# Nanobody variants against a thioredoxin family protein

A loop proline, directly after a cysteine, marks the site considered here on a thioredoxin family protein from the Terrabacteria group. The binder is a 126-residue nanobody. Every structure and outcome below is a computed prediction, and no binding has been measured.

Target sequence: MRTPDIELLWWAGCPSTDRAQAELEQALGDVGLSNARVRRTEIDTDDEASSRGFLGSPTILVDGVDVASPSPEGDVGLSCRVYRRRDGRISPTPDPDDMREALQRAARAREEDGR

Starting nanobody: EVQLLESGGGEVQPGGSLRLSCAASGFTISDFIMSWYRQAPGKQREWVSTIQTFGYTHYAESVKGRFTISRDNAKNTLYLQMSSLRAEDTAVYYCAASNEELLILLASRGGSDAYWGQGTLVTVKP

The predicted pose of the binder on its target:
């Protein structure tokens, strides 16, 4: 069990799910985790959004932790999420460096557990 | 110039059917995620259904099995076929168009995240 649990949360009313998947797969390749599986989870009710703390589509979780720094002011709900990347740009997907760092942290944590 | 024009609303009895249309101009609907939303008086707008650019359809749980979203790319028109209508379906129905570029543009301005039509009223008699 050396690969992280990677989940892509999405809602059909918003674009960019396929872009987020592709960028996440690129990030997986960049950190040597090309074998890891991305689970796509559709959020399509307010109850699901509440139970998952869904801050909008798309959201990427690595071992249950959002790859982007949490913005606690984001509203939970069926909405479209935008991100501020490290260079200041507004993007419909997380910064690739945020994704790579989250994946690397998760991989290191699993190696430490397995020695 | 982008326009979305809904039509087909009206009054119907419970259990009845209606087909809503949304004629689009100024863009090609197959390049956009097209959605229906509705807003009952005094309530927040709620998502109803979406058709993706590649044609996959998605529905809110409250309308699954009763509503069908479709499009006719030759007429550049989005449809919502509604059946088994209930009093809780009474609302103004809006079509909306979004894509990644528009989302980024509108989010940068702090405004709406889509192009919206003006709405068409559906009333299901009690």
């Amino acid at each position: 069990m050396r690969t992280p649990d990677i989940e892509l949360l999405w809602w059909a009313g918003c674009p960019s799910t396929d872009r987020a998947q592709a960028e996440l797969e690129q990030a997986l390749g960049d950190v040597g985790l090309s074998n890891a599986r991305v689970r796509r989870t559709e959020i399509d009710t307010d109850d699901e959004a509440s139970s998952r703390g869904f801050l909008g589509s798309p959201t990427i979780l690595v071992d249950g932790v959002d790859v982007a720094s949490p913005s606690p002011e984001g509203d939970v709900g069926l909405s479209c999420r935008v991100y501020r990347r490290r260079d200041g740009r507004i993007s419909p997907t997380p910064d690739p460096d945020d994704m790579r760092e989250a994946l690397q942290r998760a991989a290191r944590a699993r190696e430490e557990d397995g020695r | 110039e982008v326009q979305l024009l809904e039509s087909g609303g009206g009054e119907v009895q419970p259990g009845g059917s209606l087909r809503l249309s949304c004629a689009a101009s100024g863009f090609t609907i197959s390049d956009f995620i097209m959605s229906w939303y509705r807003q009952a008086p005094g309530k927040q707008r709620e998502w109803v259904s979406t058709i993706q650019t590649f044609g996959y359809t998605h529905y809110a749980e409250s309308v699954k099995g009763r509503f069908t979203i479709s499009r006719d790319n030759a007429k550049n028109t989005l449809y919502l076929q509604m059946s088994s209508l209930r009093a809780e379906d009474t609302a103004v129905y809006y079509c909306a168009a979004s894509n990644e570029e528009l989302l980024i543009l509108l989010a940068s301005r702090g405004g709406s995240d889509a192009y919206w039509g003006q709405g068409t009223l559906v009333t299901v008699k009690p």

Numbering is sequential along each chain and follows no antibody scheme. The proline is the target's P15, which meets the binder's CDR1 and CDR3. CDR3 also reaches the target's S16, R19, C80, V82 and P92, while CDR2 and the framework meet its W10, W11, A12 and D44. Each candidate carries one mutation and is compared with its parent, the best design up to that point.

1. E100K reverses the charge of a CDR3 glutamate that lies against the target's P15 and P92, hydrogen-bonds to S16 and forms a salt bridge with R19. The mutation is predicted to make the binder less potent at binding than the parent. The candidate has no reliably modelled placement on the target. A likely cause is the loss of the carboxylate, which can both accept a hydrogen bond from serine and pair with arginine.

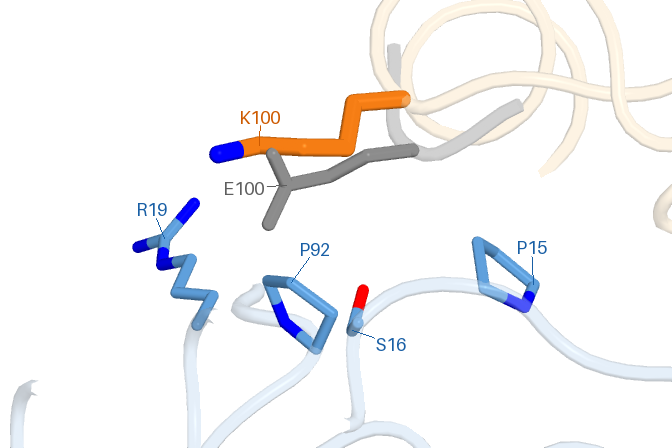
E100K is laid onto the parent's pose, with the old side chain in gray, the new one in orange and the target's P15, S16, R19 and P92 in blue. Here and below, any dashes link polar atoms that lie close in one sampled model; the text follows the consensus of the predictions, so the two can differ.

2. I33F puts an aromatic ring in CDR1, where isoleucine rests on the target's P15. Swapped into the parent, it impairs predicted binding. How this candidate sits on the target is uncertain, but the larger, flatter side chain may fit poorly against the loop.

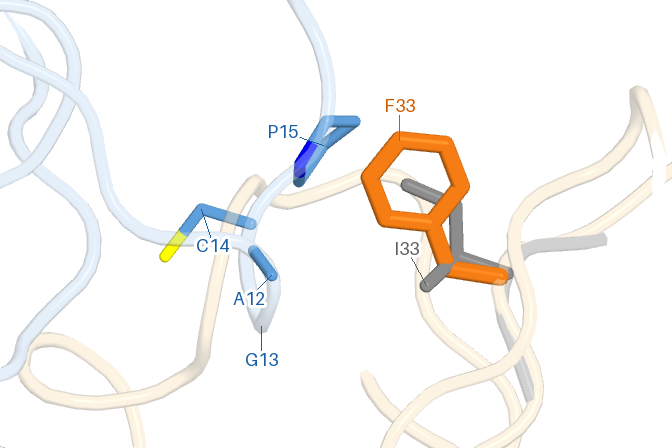
I33F is overlaid on the parent's pose beside the target's A12, G13, C14 and P15.

3. D113L replaces a CDR3 aspartate that only grazes the target's C80. After the mutation, the binder is expected to hold the target more tightly than the parent does. The leucine settles against C80, whose largely nonpolar side chain probably suits a hydrocarbon neighbour better than a charged one. D113L is carried forward.

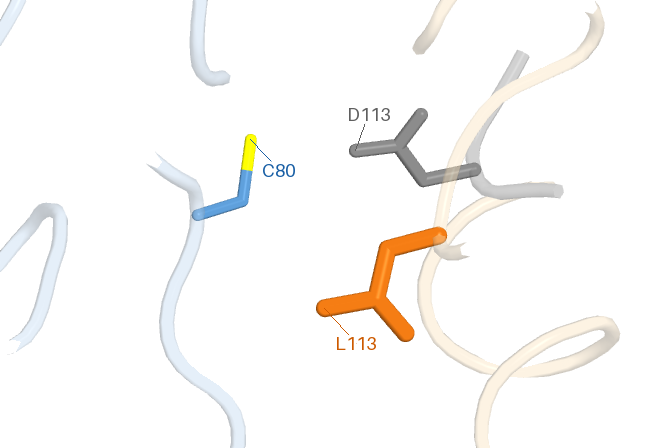
D113L is shown with the target's C80.

4. S98P changes a CDR3 serine at the very edge of contact with the target's P15. Due to the mutation, the modelled interaction is severely undermined. No dependable complex emerges. Proline restricts the backbone and removes its amide hydrogen, so it may distort the base of CDR3.

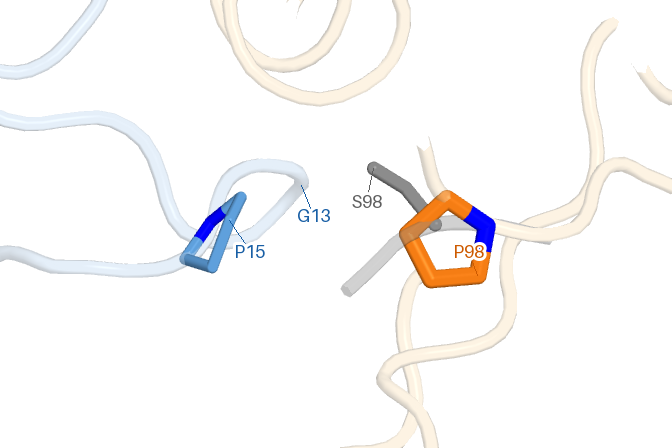
S98P is placed on the parent's pose near the target's G13 and P15.

5. N99D turns the next CDR3 residue, which also just brushes the target's P15, from an amide into an acid. In this binder, it sharply reduces predicted binding. The binding geometry is unresolved, and so slight an original contact does not explain the loss. The new charge, or the missing hydrogen-bond donor, might disturb the loop beside the binder's E100.

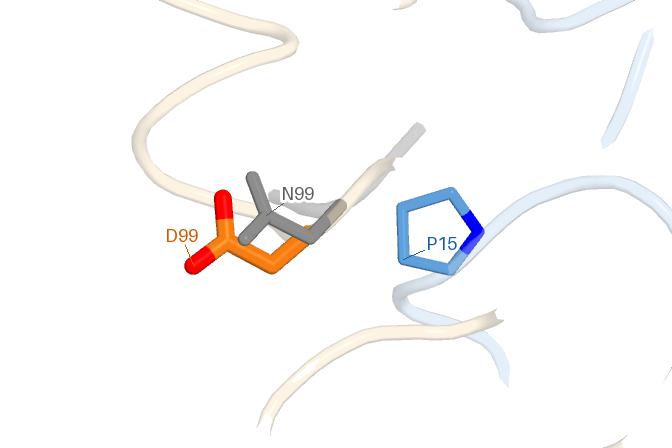
N99D is shown with the target's P15.

6. H58K exchanges a CDR2 histidine, which in the parent contacts the target's A12, for a long, flexible lysine. The prediction is a binder more potent at binding than the parent. K58 keeps the A12 contact, lies against the target's D44 and forms salt bridges with E42 and D44. A better fit beside A12 and D44 may account for the gain, though this comparison cannot separate shape from charge. H58K is carried forward alongside D113L.

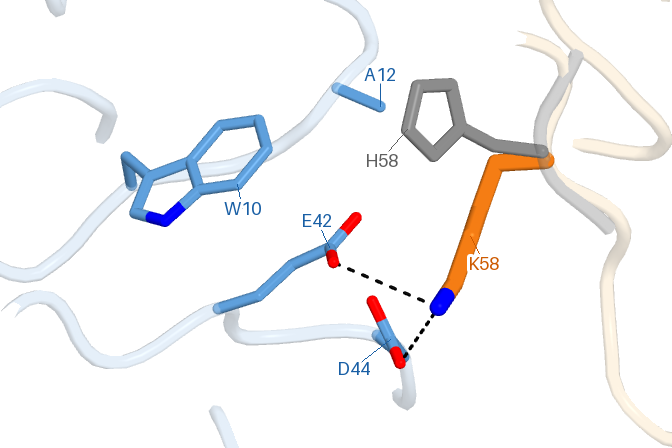
H58K appears among the target's W10, A12, E42 and D44.

7. L103A shortens a CDR3 leucine that sits against the target's C80, V82 and P92. Introduced into the parent, it greatly impairs computed binding. Alanine retains only P92, and the interface shifts: the binder's I33 loses the target's G13 and C14, and its E100 loses P15. The binder's E61, I104 and A107 pick up the target's T45, R19 and I90, respectively. The leucine's bulk probably covers a nonpolar patch and helps seat the rest of the binder.

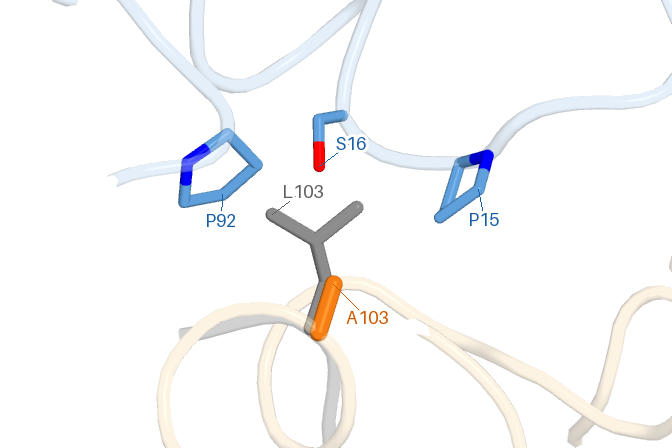
L103A is shown with the parent laid onto the candidate's pose, beside the target's P15, S16 and P92.

8. Q52E alters a CDR2 glutamine that hydrogen-bonds to the backbone of the target's A12. After this mutation, the binder is predicted to grip the target more loosely than the parent does. The glutamate loses the bond and makes only faint contact with A12. The position likely needs a hydrogen-bond donor, which an amide provides and a carboxylate does not.

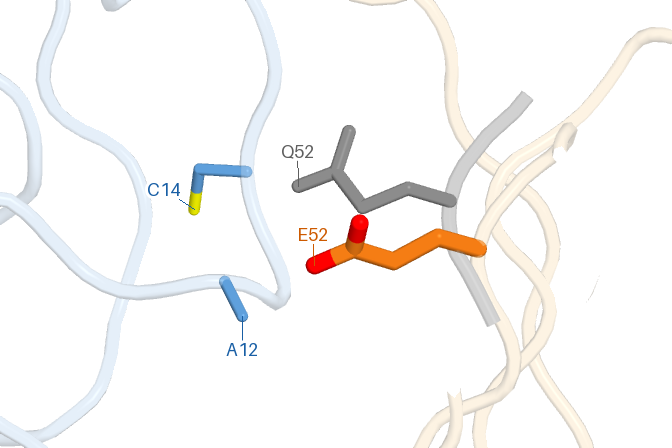
Q52E is drawn with the target's A12 and C14.

9. K58V removes the CDR2 lysine that touches the target's A12 and D44 and pairs with the charges of E42 and D44. The modelled interaction is essentially undisturbed. Valine forms no salt bridges but still touches A12 and D44. This suggests that lysine's advantage over histidine owes more to fit than to charge. The parent keeps K58.

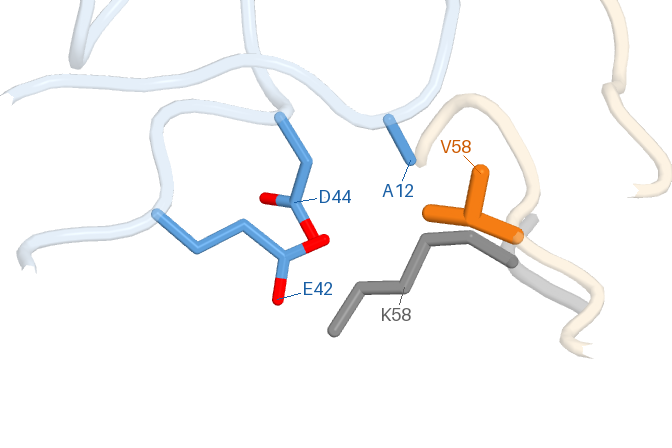
K58V is shown beside the target's A12, E42 and D44.

10. E100M substitutes an uncharged side chain of similar length for the glutamate that contacts the target's P15 and P92 and bonds to S16 and R19. In this binder, it reduces predicted binding by a wide margin. The candidate cannot be positioned with any certainty. Length and nonpolar surface apparently do not make up for the polar bonds.

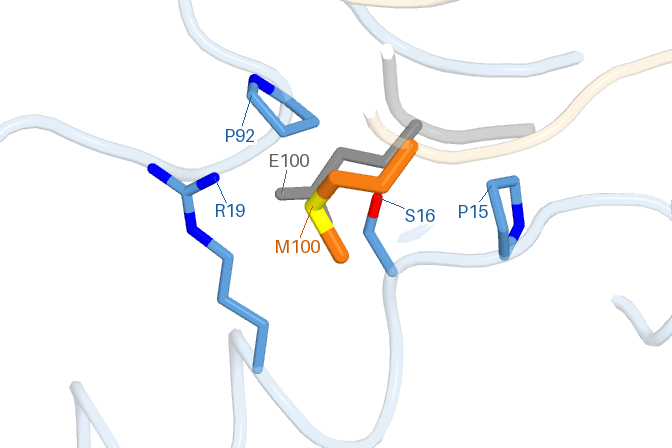
E100M is drawn with the target's P15, S16, R19 and P92.

11. E100S gives the same glutamate's place, by the target's S16 and R19, to a small polar residue. It is expected to render the binder far less potent at binding than the parent. No trustworthy arrangement of the complex results. Serine can hydrogen-bond, but it has no charge and is probably too short to reach the glutamate's partners.

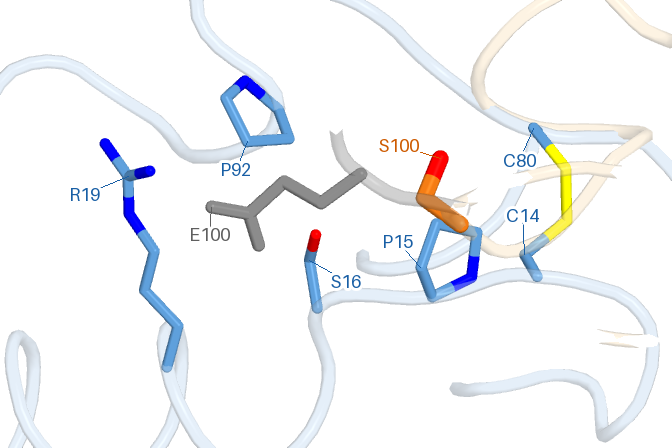
E100S is overlaid on the parent's pose among the target's C14, P15, S16, R19, C80 and P92.

12. I33E places an acid in CDR1, where the parent's isoleucine lies along the target's G13, C14 and P15. Swapped in, it badly impairs modelled binding. The binder's orientation is left in doubt. A carboxylate here would probably shed water without gaining a positive partner, and together with I33F this points to a need for moderate size and nonpolar character.

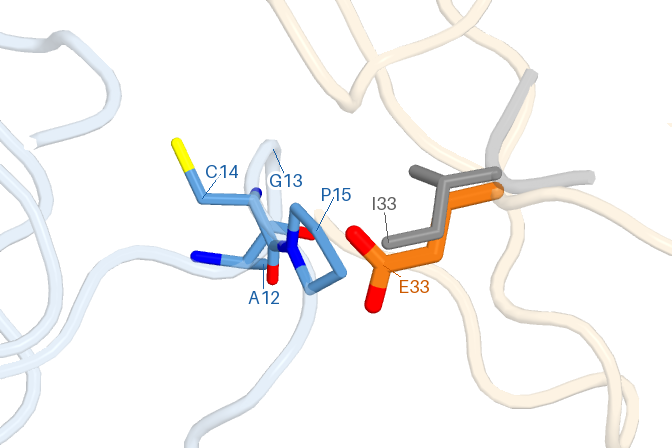
I33E is placed on the parent's pose next to the target's A12, G13, C14 and P15.

13. S108G removes the side chain of a CDR3 serine that skims the target's I90. Afterwards, the binder is predicted to hold on about as tightly as the parent does. Glycine makes no consistent contact with the target, so the serine's light touch seems to contribute little. The parent keeps S108.

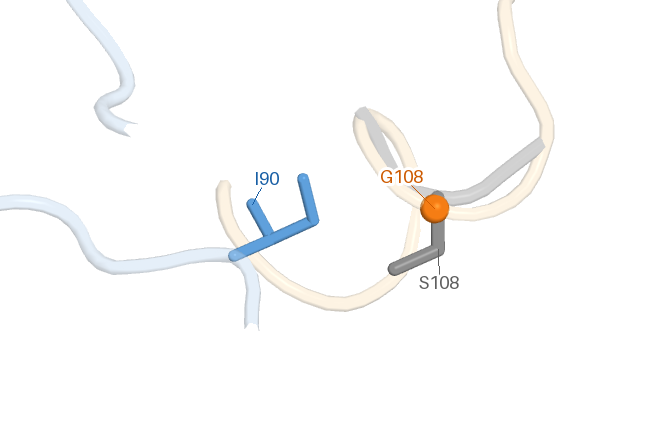
S108G is shown with the target's I90.

14. S98T adds a methyl group to the CDR3 serine that lightly meets the target's P15. With this mutation, the computed interaction is reinforced. Threonine only brushes the target's G13 and P15, so the contacts do not clearly explain the gain. Its branched side chain may steady the base of CDR3 while keeping the hydroxyl and backbone amide hydrogen that proline lacks. S98T is carried forward.

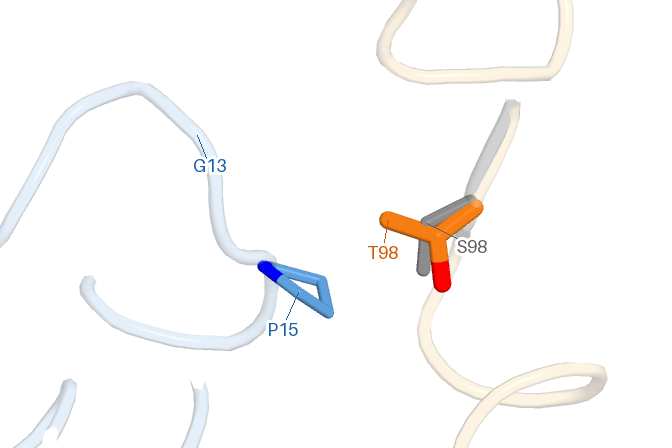
S98T appears beside the target's G13 and P15.

15. E100V sets a short, branched hydrocarbon where glutamate spans the target's P15 and P92 and bonds to S16 and R19. In this binder, it reduces predicted binding. Valine keeps only P15. Elsewhere, the binder's T98 closes onto P15, while its Y56 loses the target's A12 and its A107 loses V82. As with lysine, methionine and serine, the missing carboxylate is the likely cause, and the parent keeps E100.

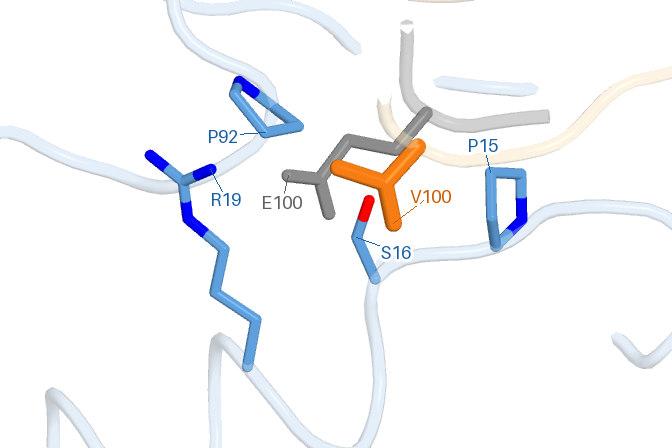
E100V is drawn with the target's P15, S16, R19 and P92.

The best design overall combines H58K, S98T and D113L. It is predicted to bind far better than the starting nanobody, and its interface is modelled with confidence.

Final nanobody: EVQLLESGGGEVQPGGSLRLSCAASGFTISDFIMSWYRQAPGKQREWVSTIQTFGYTKYAESVKGRFTISRDNAKNTLYLQMSSLRAEDTAVYYCAATNEELLILLASRGGSLAYWGQGTLVTVKP

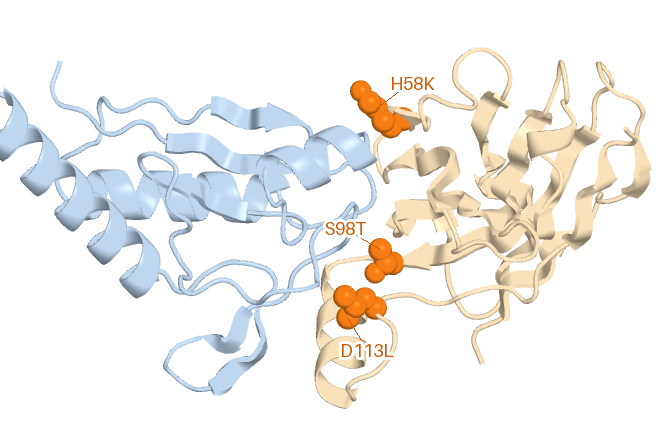
The whole final complex shows the target in pale blue and the binder in pale orange, with the side chains changed by H58K, S98T and D113L as orange spheres.

Against this target, the predictions favor a binder that surrounds P15 and the nearby nonpolar patch with aliphatic side chains. The binder's I33 follows the target's G13, C14 and P15, its L103 covers P15, C80 and V82, and its L113 adds contact with C80. The binder's W47, T50, Y56, I104 and A107 also line the final interface, but their preferences are untested.

Among polar contacts, the predictions favor glutamate at binder position 100, facing the target's S16 and R19, and glutamine at 52, bonding to the backbone of A12. Binder position 58 does about equally well with lysine or valine, both of which reach the target's A12 and D44, and position 108 accepts serine or glycine. Threonine at 98 and asparagine at 99 are preferred even though they hardly meet the target. The changes to avoid in the binder, on these predictions, are giving up the carboxylate at 100, trimming L103 to alanine, phenylalanine at 33, proline at 98, and an acid at 33, 52 or 99.